# Side-chain swaps in a minibinder for a TnsA N-terminal domain

The starting design is a 67-residue helical minibinder, modelled with its first and fourth helices against a TnsA endonuclease N-terminal domain-containing protein from Gammaproteobacteria.

Target: MPDSNKPVHPADLKKLKTRGKGVGKDYEPFIYIHELSSLGESCRSNSATVGRVHHLLSRLELAAFLSFDYSSNTIDIREQFPIPIEDTLDICRQLGIKHPQVSGKLKVVTTDFLFDFKKQKQLALTVKYVDELADPRVIDKLQIEKAYWDNKGADWRIFTERQIEPALKENLQWLHPALVNDSGERSN

Starting design: MKYKYLLFLQALPFKGEVEKIKFTEEEKKEFDKLYKKLEEVSNKGSKPFSKELMKILKFIDEVEKKQ

Structure prediction before any mutation:
Amino acid sequence: MPDSNKPVHPADLKKLKTRGKGVGKDYEPFIYIHELSSLGESCRSNSATVGRVHHLLSRLELAAFLSFDYSSNTIDIREQFPIPIEDTLDICRQLGIKHPQVSGKLKVVTTDFLFDFKKQKQLALTVKYVDELADPRVIDKLQIEKAYWDNKGADWRIFTERQIEPALKENLQWLHPALVNDSGERSN
Amino acid sequence: MKYKYLLFLQALPFKGEVEKIKFTEEEKKEFDKLYKKLEEVSNKGSKPFSKELMKILKFIDEVEKKQ
Repeated sequence: MPDSNKPVHPADLKKLKTRGKGVGKDYEPFIYIHELSSLGESCRSNSATVGRVHHLLSRLELAAFLSFDYSSNTIDIREQFPIPIEDTLDICRQLGIKHPQVSGKLKVVTTDFLFDFKKQKQLALTVKYVDELADPRVIDKLQIEKAYWDNKGADWRIFTERQIEPALKENLQWLHPALVNDSGERSN
Repeated sequence: MKYKYLLFLQALPFKGEVEKIKFTEEEKKEFDKLYKKLEEVSNKGSKPFSKELMKILKFIDEVEKKQ
């Protein structure tokens, strides 16, 4: 069955009604951390930039978040940004890539961060540990994101543990005790 | 489609960028060999591409540990 004929996963279809909309304090991310079964690595963090709680799905996402939240050039941070499914279906068809799905139902592709700046192009940032790049399915999804953001005229980049500034890496242990966690467990 | 995977290398710009790495002559030769192999597989699917990409990233990590 062609991917364009497959239904969207019911859980994602429900989320599409309300999430991924708004800017600044009004933005609702597509994925909230309390919806994940693997909570040991996720956390909430207040931003200096926006003044709201952000939903961060890994310690590496926190590192990426802090790398930009401390900059006065950053004016908005939208995490877990859903890409319109009609666009990802078109991109997958053009590139010959199987669209992300579970049990024959399409899953919404999200980009981990969308940053707005005072004096530069919008940045879409996908967060991956280097070891994850060994997975061909990860490479396929990254290619979908790249194609989408290129068409939007935004910069798209991959942030890995190799991109963490040394000073920030050292400071992560001291600056955000909420990463120890807001669920009563230490975040990883 | 031929060069679509090479754009991922351009998407890794913050630290460890190829342009900023100080290679010895021997290291530069090895990097060029690995990069050429990655180019050869760039349009042959994500599986061979990820395999060669990981070789390059591992090599860069080894070079940086020596510095």

In binder helix 1, Phe8 lies among target Ile139, Leu142, Gln143 and Trp156, and Ala11 forms a backbone hydrogen bond with the target strand at Ile158. Helix 4 follows target residues Val130 to Asp140 and ends in salt bridges to target Arg162.

All structures and effects here come from computation, not experiment. Every swap is in the binder, and each mutant is compared with the template, the best design so far.

## Helix 4 and the strand contact

The first mutant has glycine in place of Lys4, lysine in place of Ala11 and valine in place of Ser50. It is predicted to diminish binding sharply and cannot be placed reliably on the target. Lysine may crowd the strand contact, while valine lacks the hydroxyl that bonds to the backbone of target Ala134.

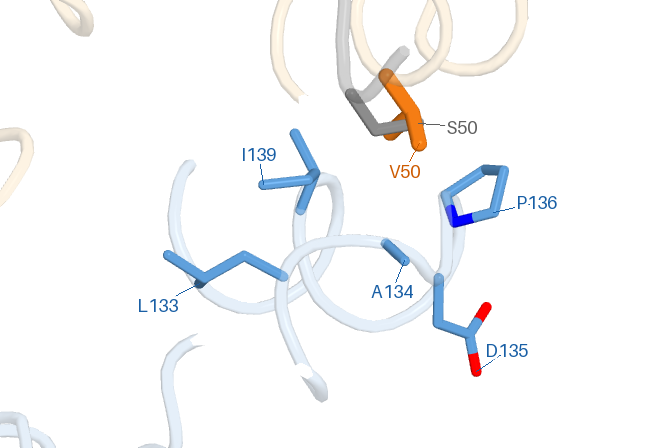
Valine in place of Ser50 near target Ala134 and Pro136, with the old side chain gray, the new one orange and target residues blue. These views use one predicted model apiece and draw its polar contacts as dashes; the text follows the consensus of the predictions, so the two can differ.

With arginine in place of Lys4 and leucine in place of Met54, the modelled interaction gets weaker and the pose uncertain. Lys4 has no steady contact, but Met54 rests against target Leu133 and Ala134, where branched leucine may fit less well.

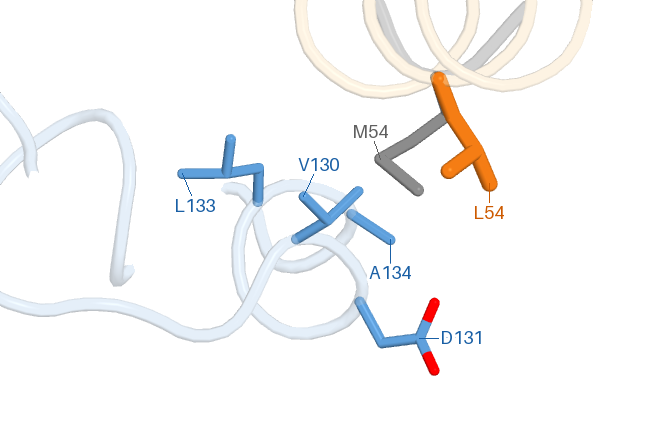
Leucine in place of Met54, overlaid on the template pose near target Leu133 and Ala134.

Aspartate in place of Pro13, with isoleucine in place of Ser46, is predicted to be very damaging. No dependable pose emerges. Pro13 only grazes target Ile158, whereas Ser46 hydrogen-bonds to target Asp140 and the Pro136 backbone, which isoleucine's side chain cannot do.

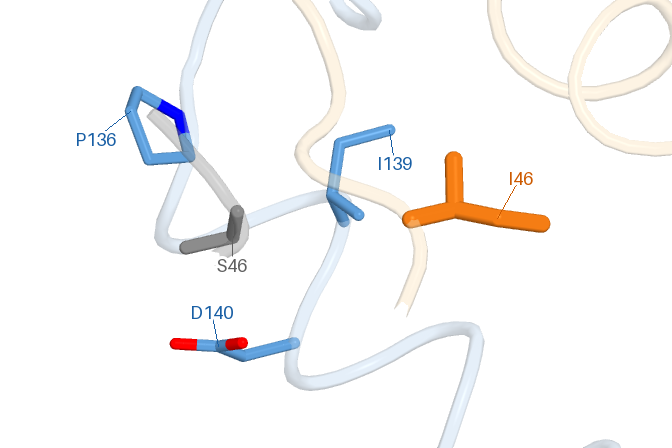
Isoleucine in place of Ser46, overlaid near target Pro136, Ile139 and Asp140.

Glutamine in place of Leu12 and glutamate in place of Ser50 give a mutant expected to be a much weaker binder, with an unresolved pose. Leu12 makes little contact, so a charged group beside the backbone of target Ala134 is the likelier problem.

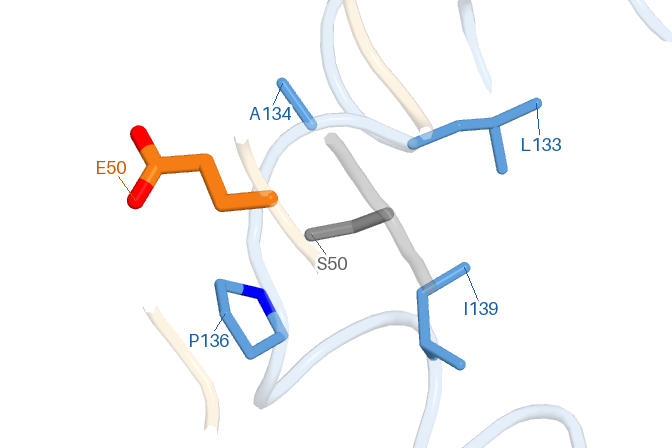
Glutamate in place of Ser50, overlaid near target Leu133, Ala134 and Pro136.

## The two helices and their hydrophobic partners

Leucine in place of Phe8, with lysine in place of Pro48, is predicted to boost binding, and this mutant becomes the template. Leu8 keeps the ring's hydrophobic contacts and adds target Lys146. Binder Tyr5 and Glu17 gain hydrogen bonds to target Asp140 and Gln163, respectively. Lys48 stays clear of the target, though removing a proline could steady helix 4, so either swap may contribute.

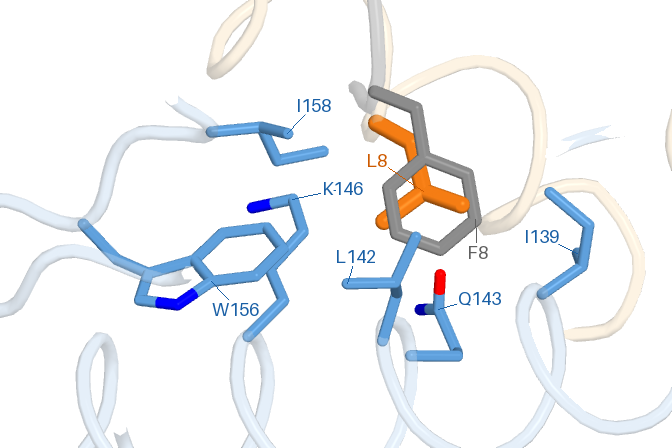
Leucine in place of Phe8 among target Ile139, Leu142, Gln143, Lys146 and Trp156.

A mutant with tryptophan in place of Leu12, isoleucine in place of Leu57 and tyrosine in place of Ile60 is far inferior by the score. Its placement is unclear. The template's Leu12 and Leu57 touch target Ile158 and Val130, respectively, and added bulk or altered branching may disturb that fit.

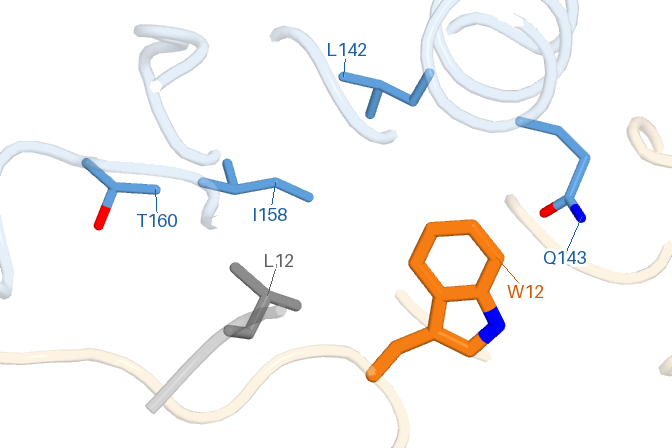
Tryptophan in place of Leu12, overlaid near target Leu142, Ile158 and Thr160.

Methionine in place of Ser50, on its own, is predicted to diminish binding greatly, leaving no trustworthy pose. Valine, glutamate and methionine are all larger than serine and lack its hydroxyl, suggesting that the spot beside target Ala134 needs a small hydrogen-bond donor.

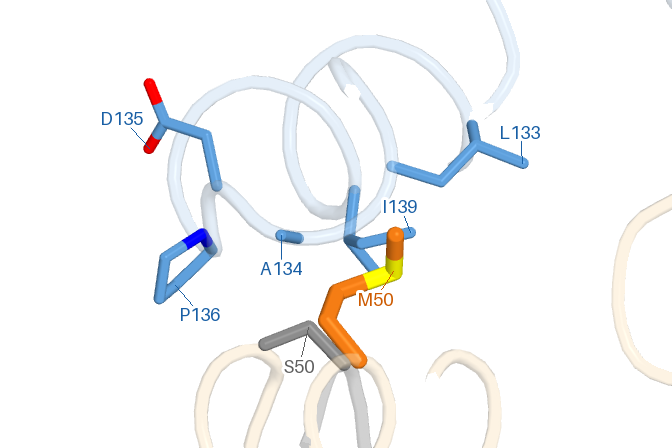
Methionine in place of Ser50, overlaid near target Leu133, Ala134 and Pro136.

## Helix 2 and target Arg162

With arginine in place of Glu17, the modelled interaction gets much stronger, and the swap enters the template. The contacts do not explain this. Glu17's salt bridge to target Arg162 and hydrogen bond to Gln163 give way to two positive charges close together, and binder Glu64 also loses its bridge. Binder Leu12 does newly reach target Leu133.

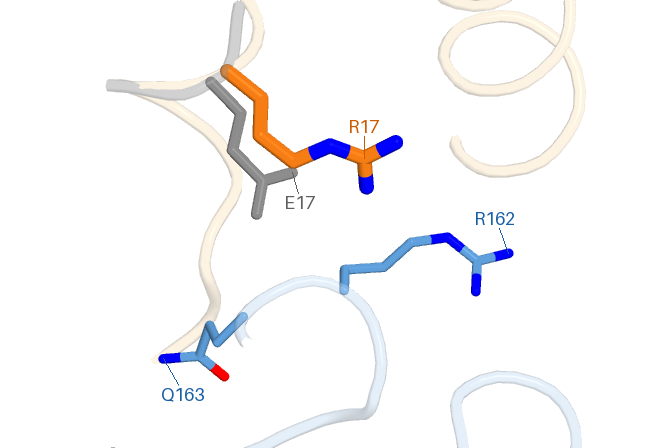
Arginine in place of Glu17 beside target Arg162 and Gln163.

## Helix 1, its flanking loops and helix 4

Arginine in place of Lys4, methionine in place of Leu8 and lysine in place of Leu57 are together predicted to be highly damaging. The model finds no convincing pose. Methionine reshapes a central contact, and lysine brings charge toward hydrophobic target Val130 and Leu133, but their effects cannot be separated.

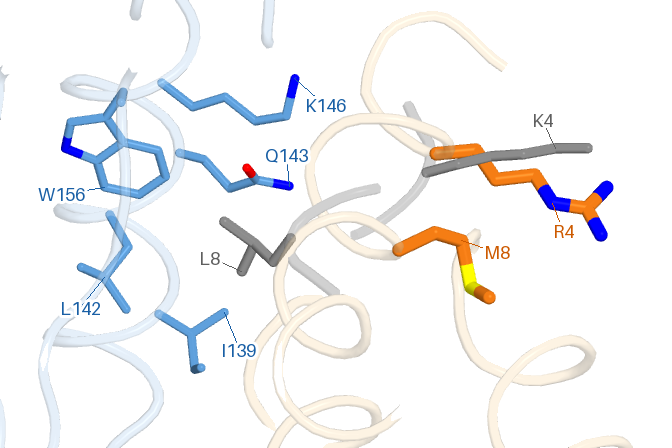
Methionine in place of Leu8 and arginine in place of Lys4, overlaid near target Leu142, Gln143 and Trp156.

Lysine in place of Leu8 alone is expected to make a far weaker binder. It loses target Leu142, Gln143 and Trp156 and merely brushes Lys146. The binder shifts, and despite new contacts elsewhere its Tyr5 lets go of target Ile139 and Asp140. This largely nonpolar site seems to reject a positive charge.

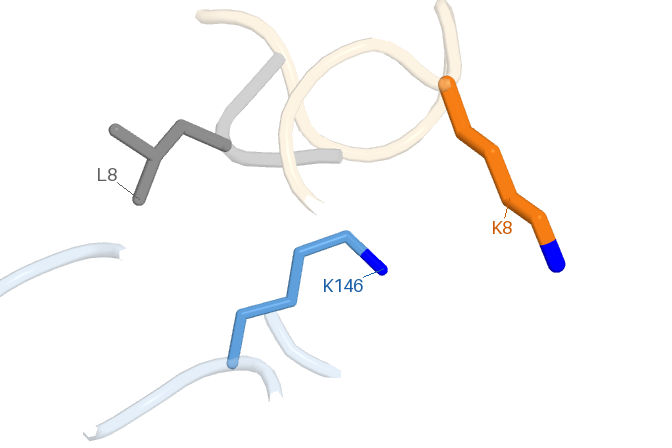
Lysine in place of Leu8 near target Lys146, with the old binder overlaid on the new pose.

Tyrosine in place of Leu8, paired with phenylalanine in place of Leu53, is much inferior by the score and yields no reliable pose. The two leucines meet target Leu142 and Leu133, respectively, where rings may be too bulky or tyrosine's hydroxyl costly to bury.

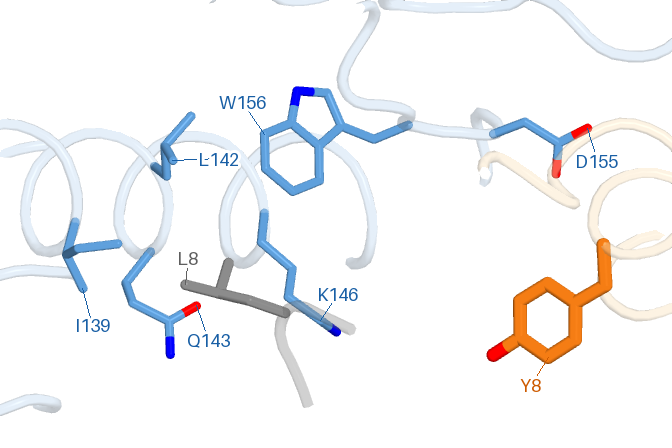
Tyrosine in place of Leu8, overlaid near target Leu142, Lys146 and Trp156.

Leucine in place of Tyr3 is predicted to be tolerated, with essentially no change, so the template stays. Neither side chain holds a steady contact with the target.

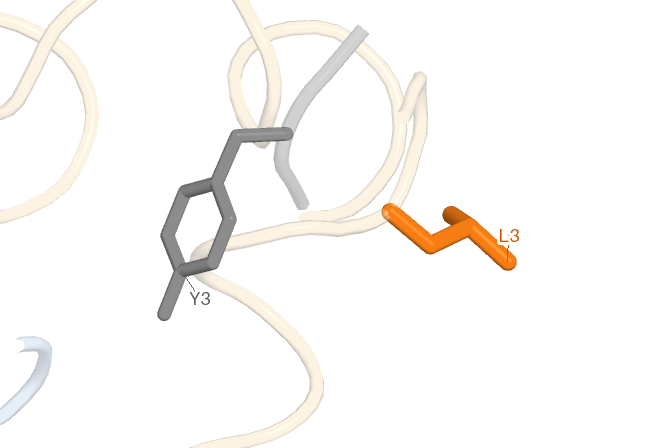
Leucine in place of Tyr3, with the old binder overlaid on the new pose and no target residue close enough to draw.

Phenylalanine in place of both Leu8 and Leu12, with aspartate in place of Arg17, is predicted to diminish binding markedly. Both rings find hydrophobic partners, Asp17 hydrogen-bonds to target Gln163, and the binder's Glu64 regains its salt bridge. However, binder Ala11 loses its backbone bond to target Ile158, perhaps because the rings push it off the strand. Losing Arg17 probably matters too.

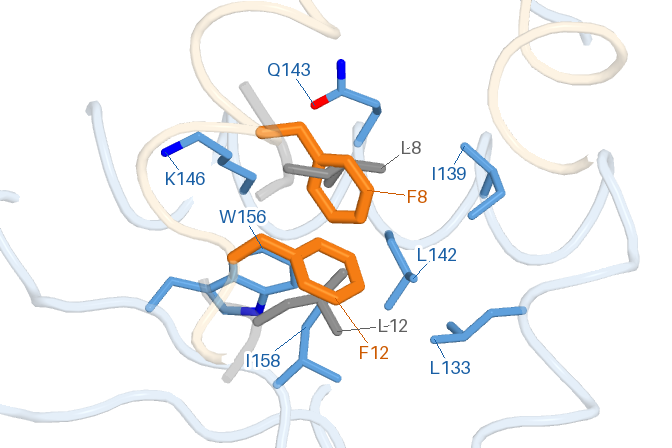
Phenylalanine in place of Leu8 and Leu12 near target Leu133, Leu142, Trp156 and Ile158.

Leucine in place of Tyr3, aspartate in place of Leu7 and phenylalanine in place of Leu57 are jointly predicted to be advantageous, and all join the template. Leu3 now meets target Leu95, Ile97 and Gln143, while binder Met1 reaches target Ile91 and Ala147. Asp7 lies against target Lys146, a suitable opposite charge, and Phe57 firms up a faint contact with target Val130 and Leu133. Since Leu3 alone makes no difference, the gain appears to need at least one of the other swaps.

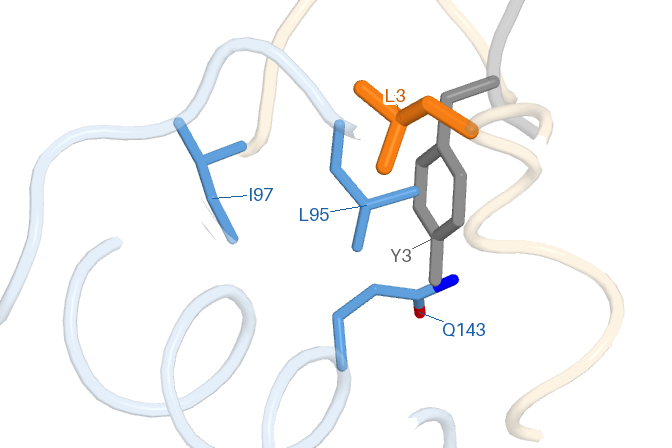
Leucine in place of Tyr3 beside target Leu95, Ile97 and Gln143.

With phenylalanine in place of Met1 and leucine in place of Ala11, the modelled interaction gets far weaker. Phe1 abandons methionine's contacts with target Ile91, Gln94, Leu95 and Ala147. Leu11 still touches target Trp156 and Ile158 but loses the backbone hydrogen bond, plausibly because its bulk holds the chains apart.

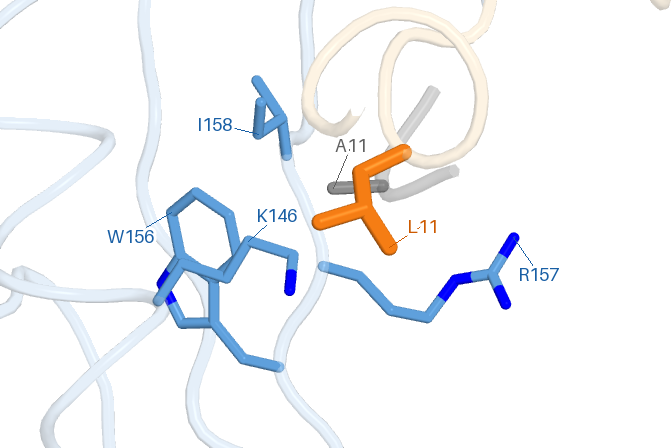
Leucine in place of Ala11 near target Lys146, Trp156, Arg157 and Ile158.

## The whole interface

The best design carries Leu3, Asp7, Leu8, Arg17, Lys48 and Phe57. It has a confidently modelled interface and is expected to be a much stronger binder than the start.

Final design: MKLKYLDLLQALPFKGRVEKIKFTEEEKKEFDKLYKKLEEVSNKGSKKFSKELMKIFKFIDEVEKKQ

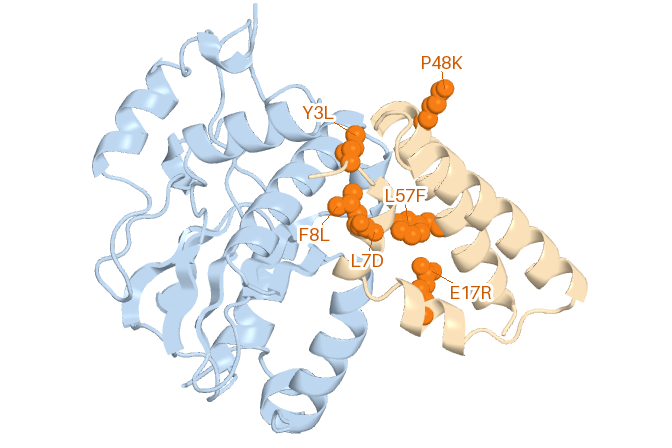
The final complex, with the target pale blue, the binder pale orange and changed side chains as orange spheres.

The predictions favor leucine at binder position 8, against target Leu142 and Trp156, and alanine at 11, where the backbone bonds to target Ile158. They favor serines at 46 and 50 for hydrogen bonding to the target backbone, with nonpolar Leu53, Met54 and Phe57 covering target Val130, Leu133 and Ala134. The binder's Met1 and Leu3 extend the interface toward target Leu95, and its Tyr5, Asp7 and Asp61 meet target Asp140, Lys146 and Arg162, respectively. Arginine is preferred at 17, for reasons that remain unclear.

The clearest things to avoid, by these predictions, are lysine at 8 and a bulky replacement for Ser50. Larger residues at 11 and 46 and rings at 1 and 12 also fare poorly, though only in combination with other swaps.